# Designing an antibody Fv against an Aha1-like domain

The target is an Activator of Hsp90 ATPase homologue 1/2-like C-terminal domain-containing protein from Alphaproteobacteria.

Target sequence: MADLKLEREFPVEPATLFAWISDGAKLLQWWGPEGMHVPEHDLDFSRLGPWYSVMQNSEGQQYKVSGHVTHVDPPNSVGFTWAWHDDQDQRGAESHVTFSVTATDSGSRLVLDHRELADAEVAANHNQGWTSSLRKLEANCK

Starting antibody: VH: QVQLVQSGAEVKKPGASVKVSCKAFGYSFTFYVIHWVRQAPGQGLEWVGWILPKTGNTNYAQKFQGRVTMTRDTSISTAYMELSRLRSDDTAVYYCARSQYFGPAFYIWGQGTMVTVSS VL: DIQMTQSPSSVSASVGDRVTIACRASESISKLLNWYQQRPGKAPQLLIQAASRLQSGVPSRFSGSGSGTDFTLTINSLQPEDFATYYCQQTLSASTTFGGGTKLEIK

Modelled complex:
Amino acid sequence: MADLKLEREFPVEPATLFAWISDGAKLLQWWGPEGMHVPEHDLDFSRLGPWYSVMQNSEGQQYKVSGHVTHVDPPNSVGFTWAWHDDQDQRGAESHVTFSVTATDSGSRLVLDHRELADAEVAANHNQGWTSSLRKLEANCK
Amino acid sequence: QVQLVQSGAEVKKPGASVKVSCKAFGYSFTFYVIHWVRQAPGQGLEWVGWILPKTGNTNYAQKFQGRVTMTRDTSISTAYMELSRLRSDDTAVYYCARSQYFGPAFYIWGQGTMVTVSS
Amino acid sequence: DIQMTQSPSSVSASVGDRVTIACRASESISKLLNWYQQRPGKAPQLLIQAASRLQSGVPSRFSGSGSGTDFTLTINSLQPEDFATYYCQQTLSASTTFGGGTKLEIK
């Protein structure tokens, strides 16, 4: 098992950042690496229960991920499970993601903690994807 | 270890066809898009097209429409590129390359297949 | 197709020099541009994606910048191993395209 952790600071109040990482309409504006869009989803981390997204890249290849929101603690944190779907729409290995928000002197900080990934290579691949997605969040949440 | 291994060099006459293979190792073959990129001797990189191994859907550069066919066999994790009606300016190294899941950033390349077209 | 124009087509420079290579897209591609290095007889290797993001293991003397139509690759303090040809690639469209390449020759 391997974990990854990313931190980013934002020039907005913690409650504003929390809305960007929990509200479904705001999530959609940054969800997925740069160049991807989300043609199908039930993406909302503001409530417990199931979620999913289908991300599509510029080549038209689709990638489905799904899980359950495991906790919602406004304006501090949300947690959700994460599993990719295979060609037969079956869920693969499950991992867990936590978004945590704290205040800073000049705004707020997001900590993205993705745990229980299968190995270091899987963690590195997810790090690249999350890093790209977070650039879109940074462009929006300012 | 993730890698792409291509078939060996080919020598063809003008008017013939060539079929190059690209076998994937170390990852789920249908999860990533396969691109083909060629390079004539002393020349730059030229994108030929891509195939989605999951569905078999393809997209070809306009220059190759009607002459290139990309296929795959998911049971052996292998992609194929066939180029027909060969001419001398098709002489090139043909590479397969794997996209990242987020788009066509080619971190993983095959070793290349030299195709020589001569009379 | 989106056309990618690289300049110069070749450049000679000495070890320690700063070299800048330009790439221009025929239409705005935002930051969806990659850079590759190709050493003689080898497959290309990804250096930079999304205009400025260095791949793991790429020396910090490499940097990329730009957005829209105009992009640059910069090599600070050129090293002997940097002798290669460099290609840009747009990734905006489903039909990705490469620039014509810039051959870097070290004196």

The site includes target loops around Glu34, Glu59 and Asp87, strand residues such as Tyr63, and a helical stretch carrying Gln128 and Arg135. Antibody residues take the prefix H: (heavy) or L: (light), and unprefixed residues belong to the target. Numbering runs sequentially along each chain.

All structures and outcomes here are computed, not measured. Each design is compared with the baseline, the best design up to that point.

## Design 1: L:T91S

What does removing a methyl group from CDR-L3 do?

Prediction: The modelled interaction gets weaker. L:Thr91 only grazes Ser58, and the serine variant cannot be placed reliably on the target. So slight a contact does not explain the loss.

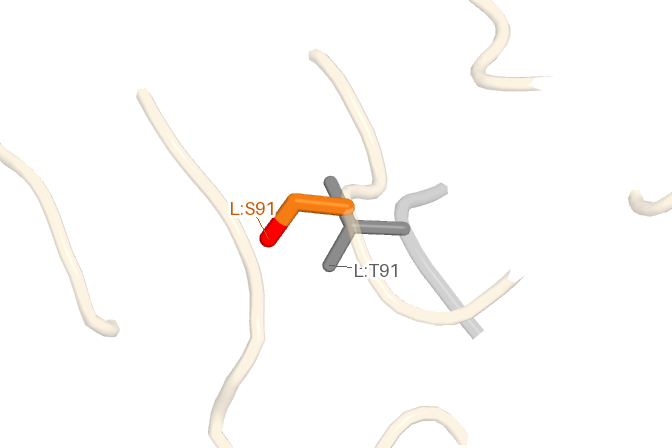
L:T91S, with the old side chain gray and the new one orange; target residues, blue in close-ups, are too distant to appear here. Only one of the repeated predictions is pictured each time, with dashes for its possible hydrogen bonds; a bond that most other predictions lack is treated as absent in the text.

## Design 2: H:F102V + H:P104H + L:S93L

How do valine and histidine in CDR-H3 fare alongside leucine in CDR-L3?

Prediction: The combination is computed to be unfavorable. In the baseline, H:Phe102 rests against Pro33 and Met36, H:Pro104 meets Glu59, and L:Ser93 brushes Ser58. The variant has no dependable pose. Valine may be too short for that nonpolar patch, but no mutation can be blamed individually.

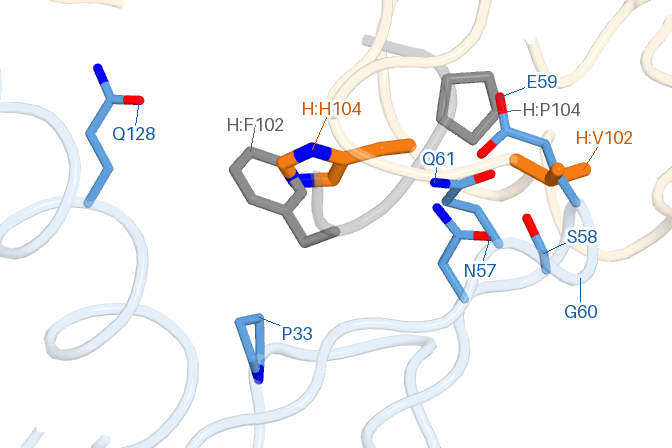
H:F102V + H:P104H overlaid on the baseline pose, near Pro33, Glu59 and Gln128.

## Design 3: H:F31Y + H:L52F + H:Y101F

What if each heavy-chain loop receives a new aromatic side chain?

Prediction: This design is less likely to bind, by the model. Beforehand, H:Phe31 and H:Tyr101 both lie against Tyr63, while H:Leu52 touches Gln61. The mutations add one hydroxyl, remove another and enlarge H:52. Their effects cannot be separated, and the new contacts are uncertain.

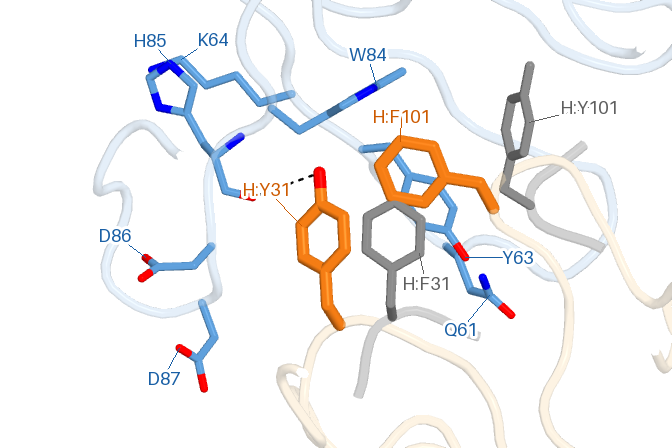
H:Y101F + H:F31Y, with Gln61, Tyr63, Trp84 and Asp87.

## Design 4: H:F31Y + H:L52N + H:S99T

Suppose tyrosine at H:31 comes instead with asparagine in CDR-H2 and threonine in CDR-H3?

Prediction: The trio comes out behind, with no trustworthy pose. Asparagine replaces the nonpolar leucine beside Gln61, and threonine adds a methyl where H:Ser99 hydrogen-bonds to Glu59. H:F31Y appears in both this design and the previous one, but neither isolates it.

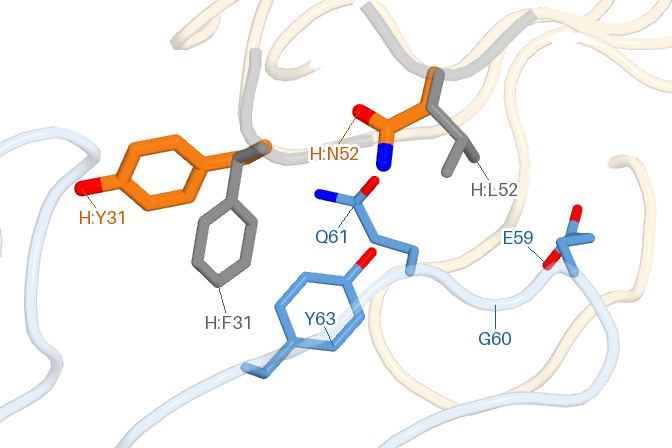
H:F31Y + H:L52N superimposed on the baseline pose, beside Glu59, Gln61 and Tyr63.

## Design 5: H:P104K

How does a lysine in CDR-H3 behave next to Glu59?

Prediction: It brings a predicted loss. H:Pro104 sits against Glu59, so a positive charge looks complementary, yet the model finds no convincing complex. Proline restricts the backbone, and its effect on loop shape may matter more than a possible charge pair.

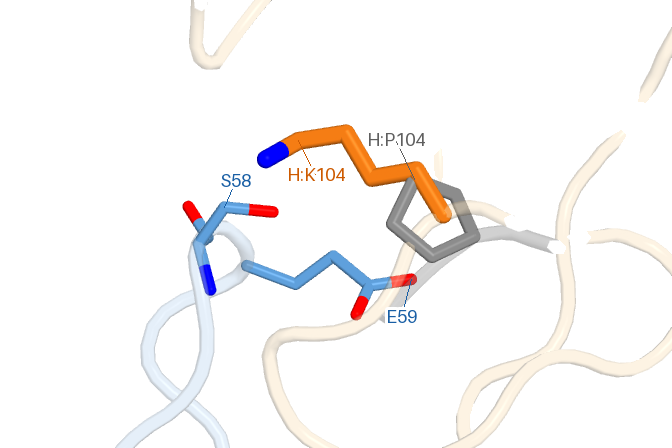
H:P104K placed on the baseline pose, with Ser58 and Glu59.

## Design 6: H:V33W

What follows when a CDR-H1 valine becomes tryptophan?

Prediction: The mutation is computed to be unfavorable, so the starting antibody remains the baseline. H:Val33 nestles against Glu59 and Gln61. A large indole ring could crowd this spot, though the variant's placement is too uncertain to show it.

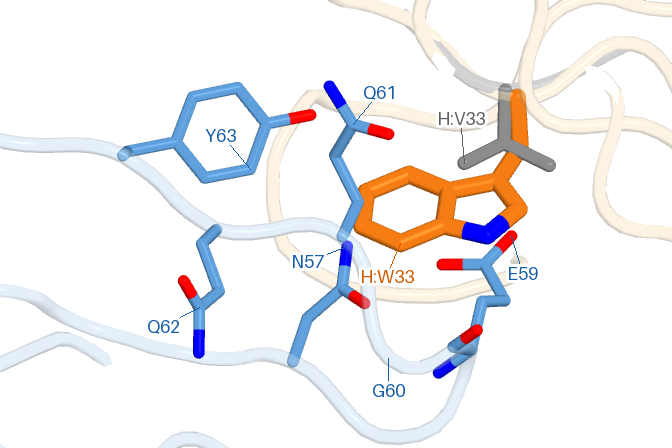
H:V33W overlaid on the baseline pose, near Glu59, Gln61 and Tyr63.

## Design 7: L:K31Y

What follows when a CDR-L1 lysine becomes tyrosine?

Prediction: The modelled interaction gets stronger, and this design becomes the baseline. L:Lys31 has no consistent partner, whereas the tyrosine lies against Glu34. Nearby, L:Leu32 now meets Gly35, and L:Ala50 gains a backbone hydrogen bond with Arg135. The ring may help seat the light chain, and removing a positive charge near Arg135 could also contribute.

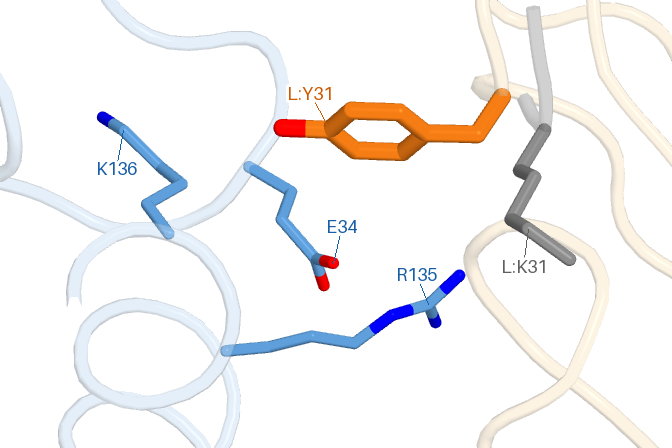
L:K31Y, with Glu34, Arg135 and Lys136.

## Design 8: H:V33T + L:R53V + L:T91S

How do threonine at H:33, valine in CDR-L2 and serine at L:91 fare together?

Prediction: They yield a predicted gain, and all three carry forward. H:Thr33, about the size of valine, stays against Glu59 and adds a hydrogen bond to it. L:Arg53 in the baseline forms a salt bridge with Glu34 and touches Thr131 and Ser132, but lies near the positive Arg135. Valine gives up those contacts, removes the likely repulsion and rests on Gln128. L:Ser91 still only skims Ser58.

Contact with Gln61 passes from H:33 to H:Leu52, H:His35 loses its packing against Glu59, and H:Lys54 loses its salt bridge and packing with Asp87. The new hydrogen bond and charge relief are plausible reasons for the gain, but neither is isolated. L:T91S, unfavorable alone, may simply be a passenger.

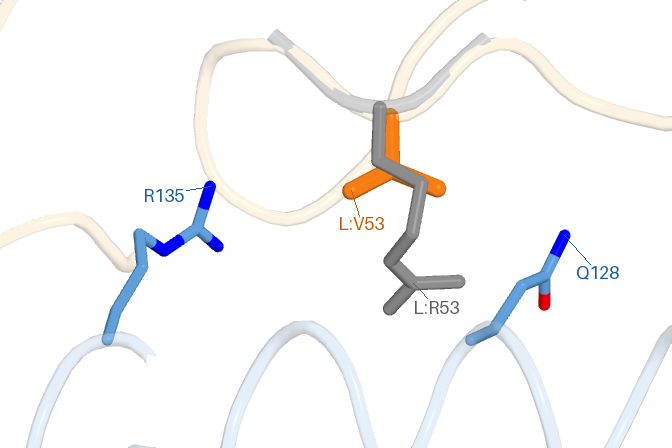
L:R53V beside Gln128 and Arg135, with the old antibody superimposed on the new pose.

## Design 9: H:W50Y + H:G103Y + L:Q49H

What do two heavy-chain tyrosines and a light-chain framework histidine do?

Prediction: This design comes out far behind and has no reliable pose. In the baseline, H:Trp50 presses against Glu59, H:Gly103 lightly touches Asn57 and Glu59, and L:Gln49 just reaches Gln128. A ring in place of glycine might distort CDR-H3, although either other mutation could be responsible.

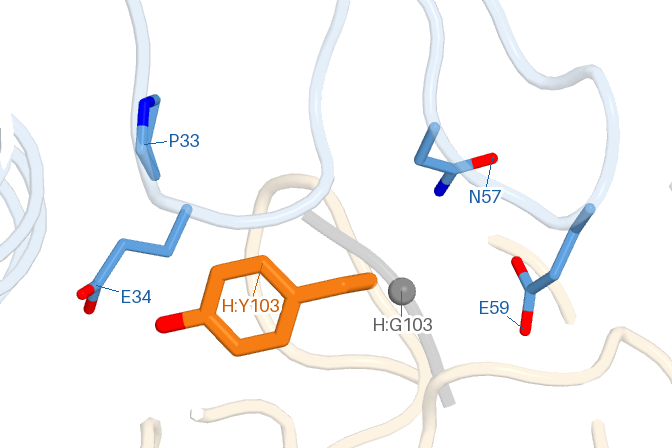
H:G103Y, with Pro33, Glu34, Asn57 and Glu59.

## Design 10: H:T30R + H:F31V + H:S99N

Suppose CDR-H1 takes arginine and valine while CDR-H3 takes asparagine?

Prediction: The antibody is much less likely to bind, by the model. H:Thr30 hydrogen-bonds to Asp87, which arginine scarcely touches despite its opposite charge. H:Val31 contacts Asp87 but lacks the phenylalanine's packing and backbone hydrogen bond with Tyr63. H:Asn99 keeps the bond to Glu59.

H:Tyr101 and H:Phe102 pick up Trp84, but H:Tyr101 lets go of Pro33, Met36 and Asn57. Together, the mutations seem to unsettle both loops.

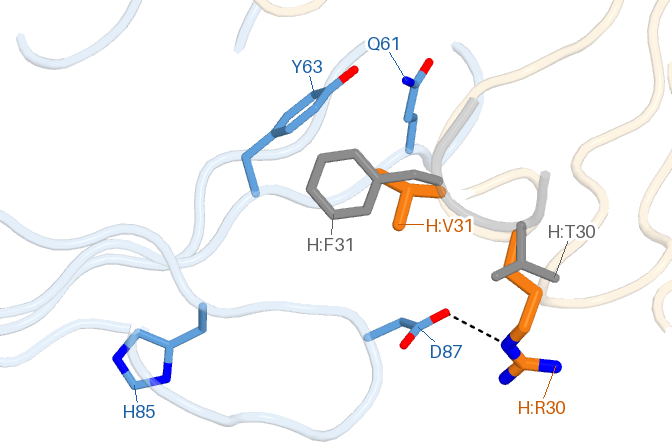
H:F31V + H:T30R, with Gln61, Tyr63, His85 and Asp87.

## Design 11: L:L32W

How does a larger nonpolar side chain affect CDR-L1?

Prediction: The predicted loss is large. L:Leu32 fits against Glu34 and Gly35, while tryptophan keeps only Glu34. The backbone hydrogen bond between L:Ala50 and Arg135 also disappears, suggesting that the bulk displaces the light chain.

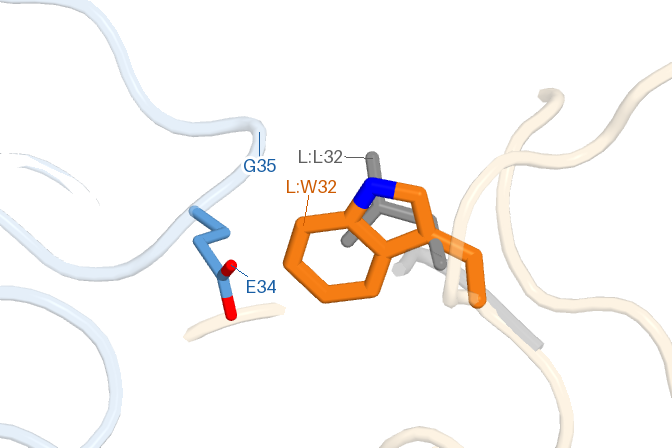
L:L32W next to Glu34 and Gly35.

## Design 12: L:A94L

What happens when a CDR-L3 alanine grows into leucine?

Prediction: The modelled interaction gets much weaker. L:Ala94 makes marginal contact with Ser58, and the variant cannot be positioned with confidence. There may be too little room for leucine beside this target loop.

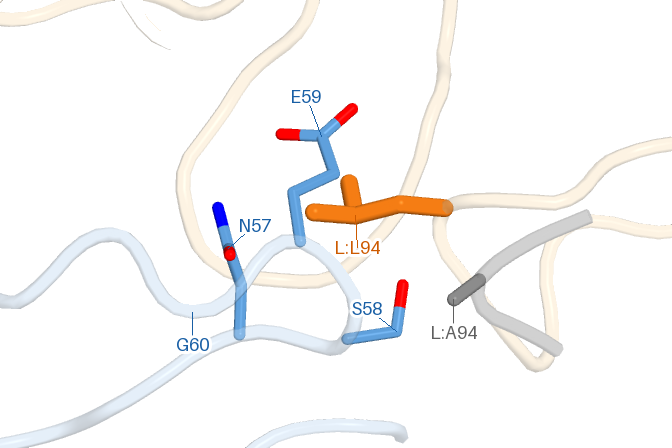
L:A94L laid over the baseline pose, with Asn57, Ser58, Glu59 and Gly60.

## Design 13: H:P104Q

What about a neutral, polar replacement for the CDR-H3 proline?

Prediction: Glutamine is computed to be strongly unfavorable. Proline only brushes Ser58 and Glu59 in this baseline, whereas glutamine hydrogen-bonds to the first and packs against the second. H:Tyr101 also gains Trp84, and H:Phe102 gains Gln128 and Gly129. These added contacts do not explain the loss. As with lysine, the cost may lie in giving up proline's rigidity.

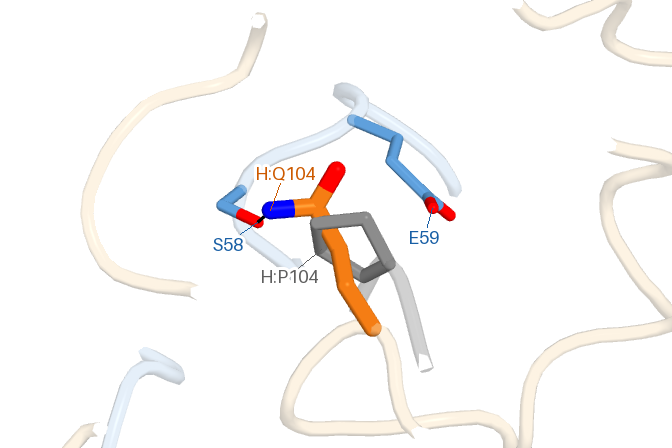
H:P104Q beside Ser58 and Glu59.

## Design 14: H:Y101F

What does removing the hydroxyl from H:Tyr101 do on its own?

Prediction: Phenylalanine comes out ahead and is kept. It retains the contacts with Pro33, Met36 and Tyr63 and the backbone hydrogen bond with Asn57, and adds Trp84. This largely nonpolar pocket probably suits a ring without a hydroxyl.

Meanwhile, H:Phe102 trades Met36 for Gln128 and Gly129. L:Ser30 gains a hydrogen bond to Glu34, as L:Tyr31 leaves Glu34 and L:Leu32 leaves Gly35. The loss in design 3, which includes H:Y101F, may therefore reflect its companion mutations or its different baseline.

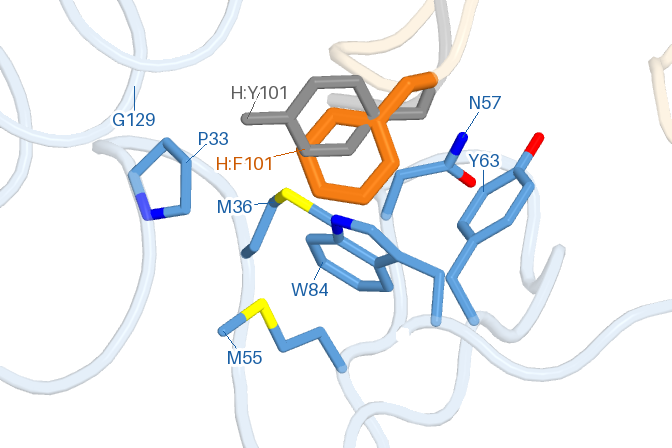
H:Y101F among Pro33, Met36, Asn57, Tyr63 and Trp84.

## The resulting antibody

Design 14 is the best overall, far ahead of the start in the prediction, with a confidently modelled interface. It carries H:V33T + H:Y101F + L:K31Y + L:R53V + L:T91S.

Final sequence: VH: QVQLVQSGAEVKKPGASVKVSCKAFGYSFTFYTIHWVRQAPGQGLEWVGWILPKTGNTNYAQKFQGRVTMTRDTSISTAYMELSRLRSDDTAVYYCARSQFFGPAFYIWGQGTMVTVSS VL: DIQMTQSPSSVSASVGDRVTIACRASESISYLLNWYQQRPGKAPQLLIQAASVLQSGVPSRFSGSGSGTDFTLTINSLQPEDFATYYCQQSLSASTTFGGGTKLEIK

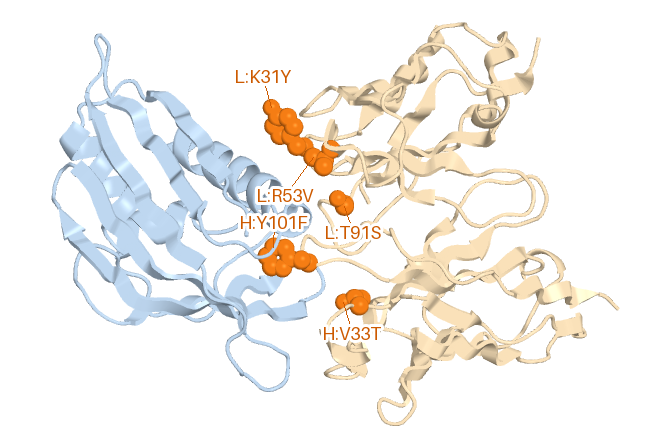
The final complex, with the target pale blue, the antibody pale orange and side chains that differ from the start as orange spheres.

## What this target wants from a binder

The predictions favor surrounding Glu59 with hydrogen-bond partners, namely H:Thr33, H:His35 and H:Ser99, with H:Trp50 packed alongside. They also favor aromatic rings on the nonpolar surface: H:Phe101 in the pocket of Pro33, Met36, Tyr63 and Trp84, H:Phe31 on Tyr63, and H:Phe102 between Pro33 and the helix. The small, polar H:Ser28 and H:Thr30 hydrogen-bond to Asp87.

On the light chain, the preferred designs have uncharged residues facing the helix, with L:Tyr31 against Arg135 and L:Val53 against Gln128.

The model disfavors extra bulk at H:33, L:32 and L:94. It also prefers proline at H:104 to lysine or glutamine, even when the replacement makes more contacts.